A tyrosine on a helix of the target, a methyltransferase FkbM domain-containing protein from Bacteroidota, lies among nonpolar side chains at the site considered here. The site also takes in neighbouring strands, loops and a second helix bearing a glutamate. The binder is a 118-residue nanobody (VHH). All structures and binding outcomes are computed predictions, not measurements.

Target sequence: MLTKPVLIKEKFKSESYSQCAEDLLVQYVFRLRKITNPTYLDIGAHHPYQLSNTALFYQKGCKGINIEANPSLHNAFEIYRPNDINLNIGISDKEEELDFYIMTDNTLSTFSKEECDQLIAYGKKLDKIEKIKLTTINFVIDNYCDGIFPDFLSIDVEGLDFQILKSIDFEKSSPKVICVEASEYSPVGSGARRNELIHLLVDKGYYEYANTNLNAIMVKNDFWFI

Starting binder sequence: QVQLQESGGGLVQPGGSLRLSCAASGFSISNNIMSWVRQAPGEGREWVSSIDLPLDLTYYADSVKGRFTIARDNVKNTLYLLMDSLKSDDTAVYYCARKTLYGGLSSWGQGTQVTVSS

Numbering is sequential along each chain and follows no antibody scheme. Every mutation is in the binder, and each variant is made from and compared with the parent, the best design up to that point.

With Y59L introduced, the predicted affinity of the binder for the target falls. In the parent, this CDR2 tyrosine rests against target His74 and Asn88 and forms a hydrogen bond to the Asn88 backbone. Leucine keeps only the His74 contact, probably because it lacks the reach and the hydroxyl needed to engage the strand. The mutation is dropped.

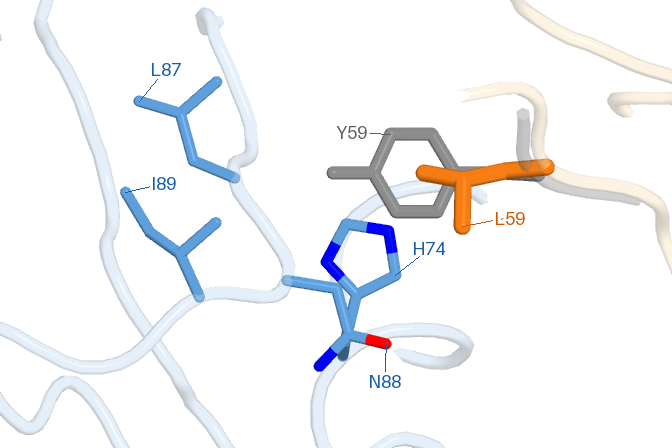
Y59L is shown with the old side chain in gray, the new one in orange, and target His74, Leu87, Asn88 and Ile89 in blue. Here and below, any dashes link polar atoms that lie close in one sampled model; the text goes by what most predictions agree on, which may be fewer bonds.

Y102R leaves the modelled hold on the target tighter than the parent's. The CDR3 tyrosine hydrogen-bonds to target Thr39 and lies against Thr39, Cys145 and Ile148. Arginine stays against Ile148 and instead bonds to the backbone of Cys145 and Ile148. Its flexible chain and guanidinium group suit exposed carbonyls, which may explain the gain. This variant becomes the parent.

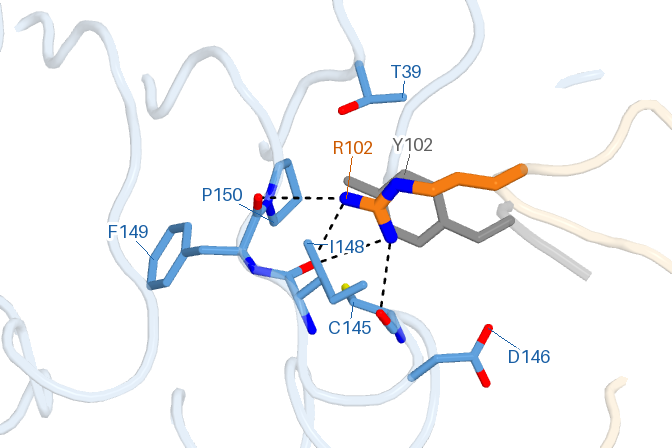
Y102R is shown with target Thr39, Cys145, Asp146 and Ile148.

The S50D variant is predicted to bind far less tightly than the parent. The small CDR2 serine only grazes target Glu78, whereas aspartate puts a negative charge beside it. Binder Lys99, the salt-bridge partner of Glu78, also loses its hydrogen bonds to the backbone of target Pro82 and Asp84. The added charge plausibly upsets this polar network, and serine is retained.

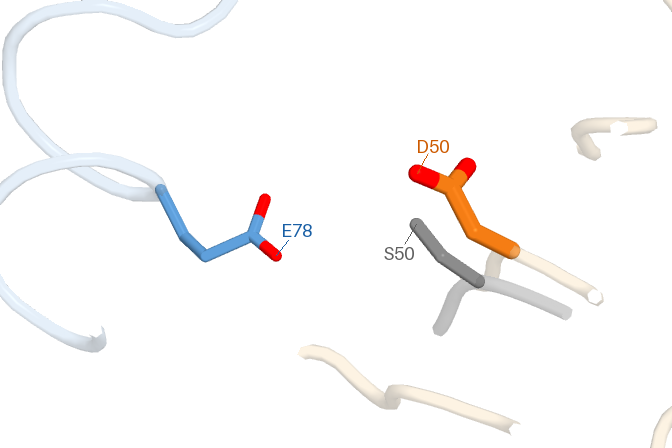
S50D is shown with target Glu78.

D52M is likely a large setback for computed binding. The CDR2 aspartate touches target Tyr144 and hydrogen-bonds to it. Methionine trades that bond for nonpolar contact with target Leu87, Ile89 and Tyr144. Although the backbone of binder Leu53 gains a bond to Tyr144, binder Pro54 loses contact with target Asn143 and Tyr144, and binder Leu55 with target Ile89. The longer side chain appears to unseat its neighbours, so the parent stands.

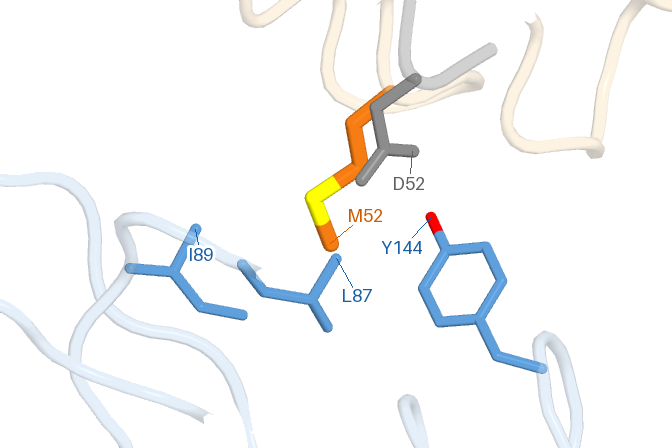
D52M is shown with target Leu87, Ile89 and Tyr144.

With P54Y introduced, predicted affinity drops sharply. The CDR2 proline sits against target Phe139, Asn143 and Tyr144. Tyrosine instead contacts target Lys133 and Phe139, bonding to Glu95 and, through its backbone, to Lys133. The binder shifts: new contacts include a salt bridge from binder Arg98 to target Asp146, but binder Trp47 leaves target Glu78, and binder Leu55 loses its Phe139 contact and its backbone bond to Lys133. The original fit seems to depend on the compact, rigid proline, which is kept.

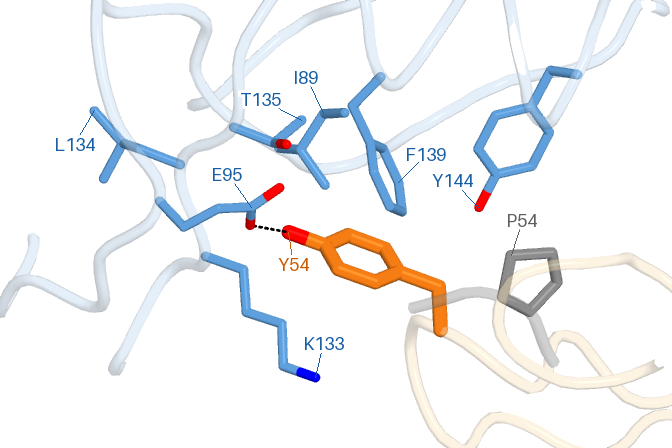
P54Y is shown with target Glu95, Lys133, Phe139 and Tyr144.

N31T+M34I tightens the predicted hold on the target. Both positions are in CDR1. Residue 31 only brushes target Asn143 as either asparagine or threonine, and residue 34 makes no lasting target contact in either form. The contacts do not explain the gain, and neither mutation can be credited alone. Both are carried forward with Y102R.

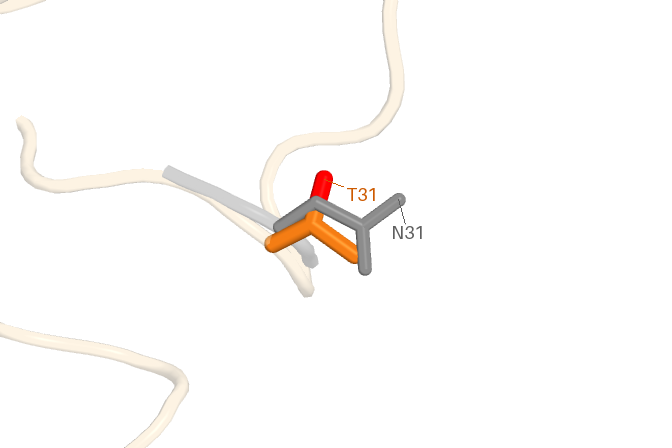
N31T is shown, with no target residue close enough to be drawn.

The L53A variant is expected to bind about as tightly as the parent. Neither leucine nor alanine at this CDR2 position keeps a steady contact with the target, which suggests that the side chain contributes little to the interface. The parent keeps leucine.

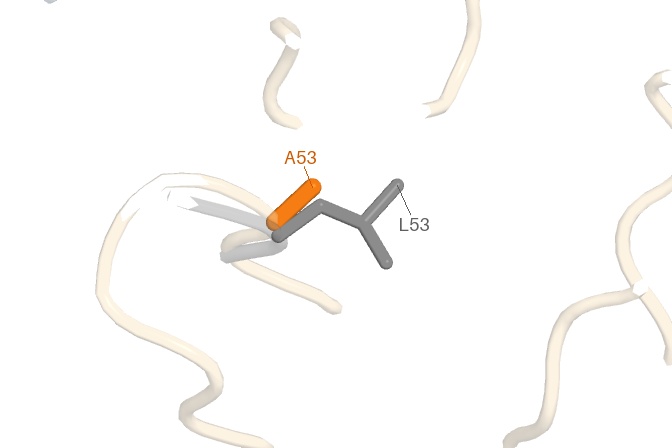
L53A is shown, with no target residue near enough to appear.

L55F is likely a setback for modelled binding. The CDR2 leucine nestles against target Ile89, Phe139 and Tyr144, with its backbone bonded to Lys133. Phenylalanine preserves these contacts and adds target Thr135, but binder Asp52 no longer packs against Tyr144, nor binder Pro54 against target Asn143. The larger ring may be accommodated at the expense of the rest of the loop, and it is not adopted.

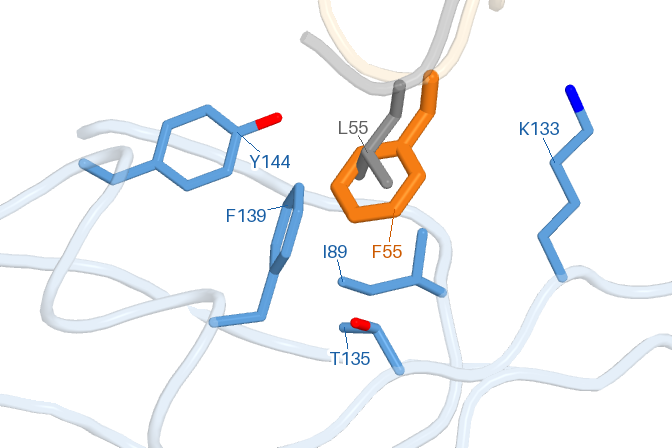
L55F is shown with target Ile89, Lys133, Thr135, Phe139 and Tyr144.

With G103Y introduced, predicted affinity rises. This CDR3 residue makes only glancing contact with target Lys63 before and after, and the changes lie elsewhere. Binder Ile33 gains contact with target Ile85, binder Leu55 reaches target Leu87, and binder Asp62 hydrogen-bonds to target Asn75. Meanwhile, binder Arg102 gives up its contacts with target Cys145 and Ile148. Replacing a flexible glycine may reshape CDR3 and let the rest of the binding face settle more closely. This variant becomes the parent.

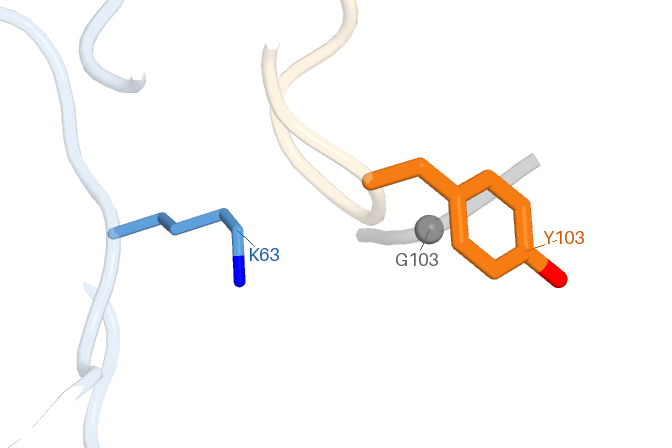
G103Y is shown with target Lys63.

I33L+S50R leaves the computed hold much looser than the parent's. In CDR1, leucine meets target Ile85 and Tyr144 just as isoleucine does. In CDR2, arginine turns the serine's marginal contact with target Glu78 into a salt bridge and bonds to the backbone of target Asn86. Binder Leu55 exchanges contact with target Leu87 for Lys133, while framework Trp47 and Tyr60 lose their respective packing and backbone bond with target Asn75. Arginine's bulk may outweigh its favorable charge, although the effects of the mutations cannot be separated. Neither is kept.

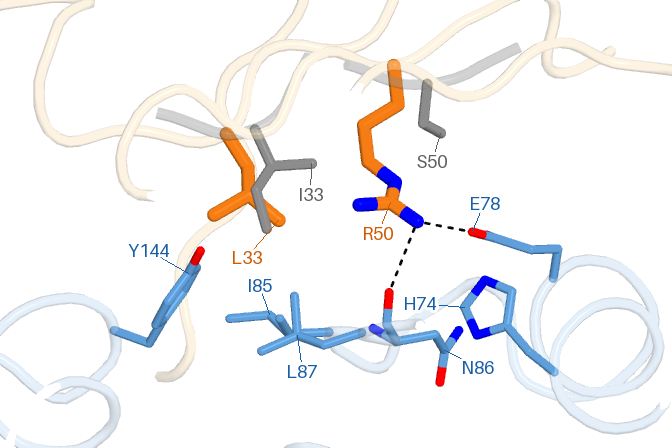
I33L+S50R is shown with target Glu78, Ile85, Asn86 and Tyr144.

The Y59F+L105I variant is predicted to bind less tightly than the parent. Phenylalanine still lies against target His74 and Asn88 but cannot bond to the Asn88 backbone. In CDR3, residue 105 keeps its backbone bond to target Asn83 while its packing moves from target Pro82 to Asn83. Binder Leu55 also loses target Leu87. A cost from the missing hydroxyl would agree with Y59L, but this pair does not isolate it. The parent is unchanged.

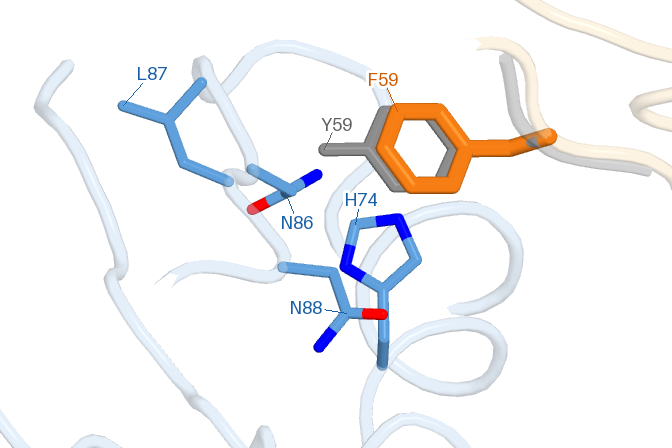
Y59F is shown with target His74, Asn86, Leu87 and Asn88.

L55Y+L101N is likely a major setback for predicted binding. In the parent, CDR2 Leu55 contacts target Leu87, Ile89, Phe139 and Tyr144, and CDR3 Leu101 contacts target Thr39, Gly64 and Cys145. The variant cannot be placed reliably on the target, so its contacts are unknown. Enlarging one nonpolar anchor while making the other polar could undermine both patches, but the blame cannot be apportioned. Both leucines stay.

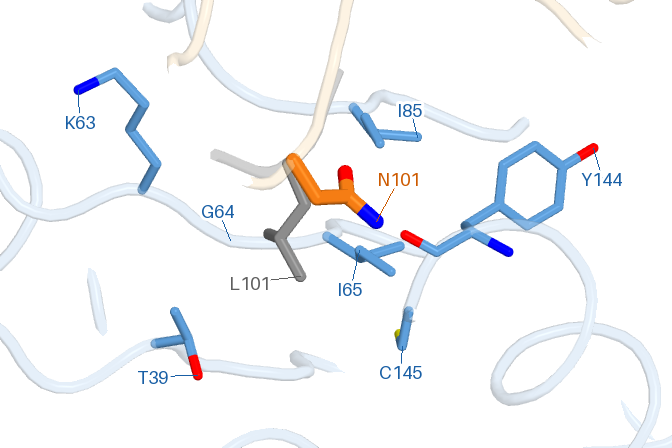
L101N is shown with the variant laid onto the parent's pose, near target Thr39, Gly64, Ile65 and Cys145.

With L57P introduced, modelled affinity falls steeply. This CDR2 leucine only skims target Asn88 and Ile89. Proline makes no steady contact, and binder Leu55 loses target Leu87. So little direct contact is lost that the cause may lie in the backbone, where proline restricts the conformation and removes an amide hydrogen. The mutation is dropped.

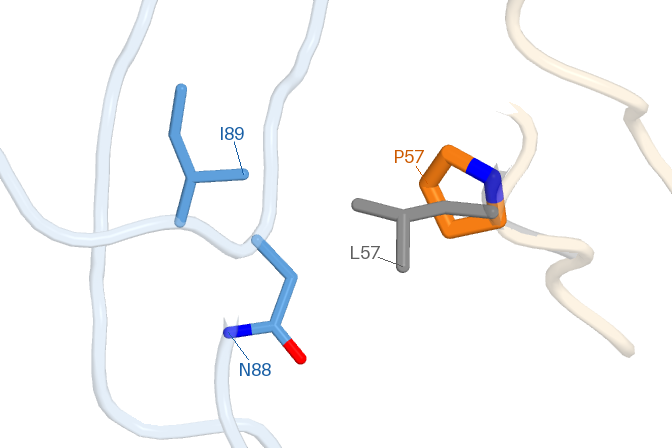
L57P is shown with target Asn88 and Ile89.

L57R loosens the predicted hold relative to the parent. Arginine replaces the leucine's light contact with a hydrogen bond to the backbone of target Asn88, yet binder Leu55 loses its contact with target Leu87 and its backbone bond to target Lys133. As with proline, the result suggests that residue 57 matters mainly for how Leu55 is seated. Leucine is retained.

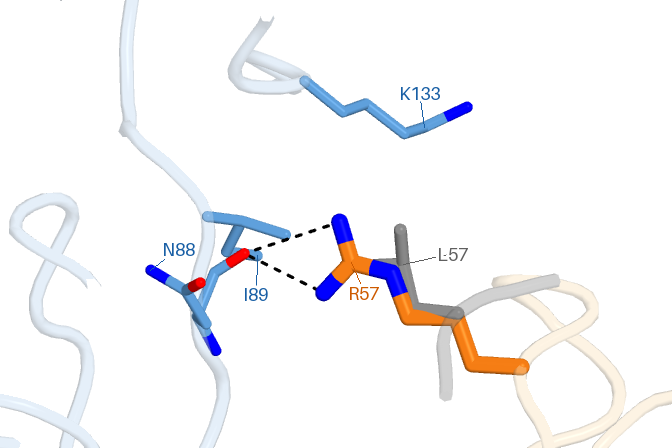
L57R is shown with target Asn88, Ile89 and Lys133.

The best design of the series is N31T+M34I+Y102R+G103Y. It is predicted to bind far better than the starting design, and its interface is modelled with confidence.

Final binder sequence: QVQLQESGGGLVQPGGSLRLSCAASGFSISTNIISWVRQAPGEGREWVSSIDLPLDLTYYADSVKGRFTIARDNVKNTLYLLMDSLKSDDTAVYYCARKTLRYGLSSWGQGTQVTVSS

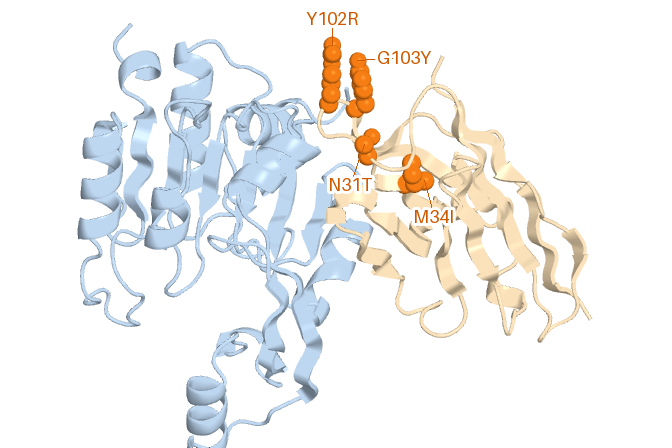
The final complex is shown with the target in pale blue, the binder in pale orange, and the side chains of N31T+M34I+Y102R+G103Y as orange spheres.

The predictions favor a binder that meets target Tyr144 and its nonpolar neighbours with modestly sized side chains: aliphatic Ile33 and Leu55, compact Pro54 and hydrogen-bonding Asp52. Binder Leu101 covers another patch at target Thr39, Gly64 and Cys145, and binder Leu105 rests on target Pro82. Polar anchoring comes from binder Tyr59, with a ring and hydroxyl for target Asn88, and binder Lys99, with a positive charge for target Glu78 and the nearby backbone. Framework Trp47, Tyr60 and Asp62 engage target Asn75.

Around this core, the predictions favor Arg102 and Tyr103 in the binder's CDR3 and the pairing of Thr31 with Ile34, although none makes substantial target contact in the final model. They also favor a small, neutral residue at binder position 50 and leucine at 57. They disfavor extra bulk at 52, 54 or 55, proline or arginine at 57, and replacement of the tyrosine at 59. A new contact tends not to improve predicted binding when it displaces the CDR2 contacts around it.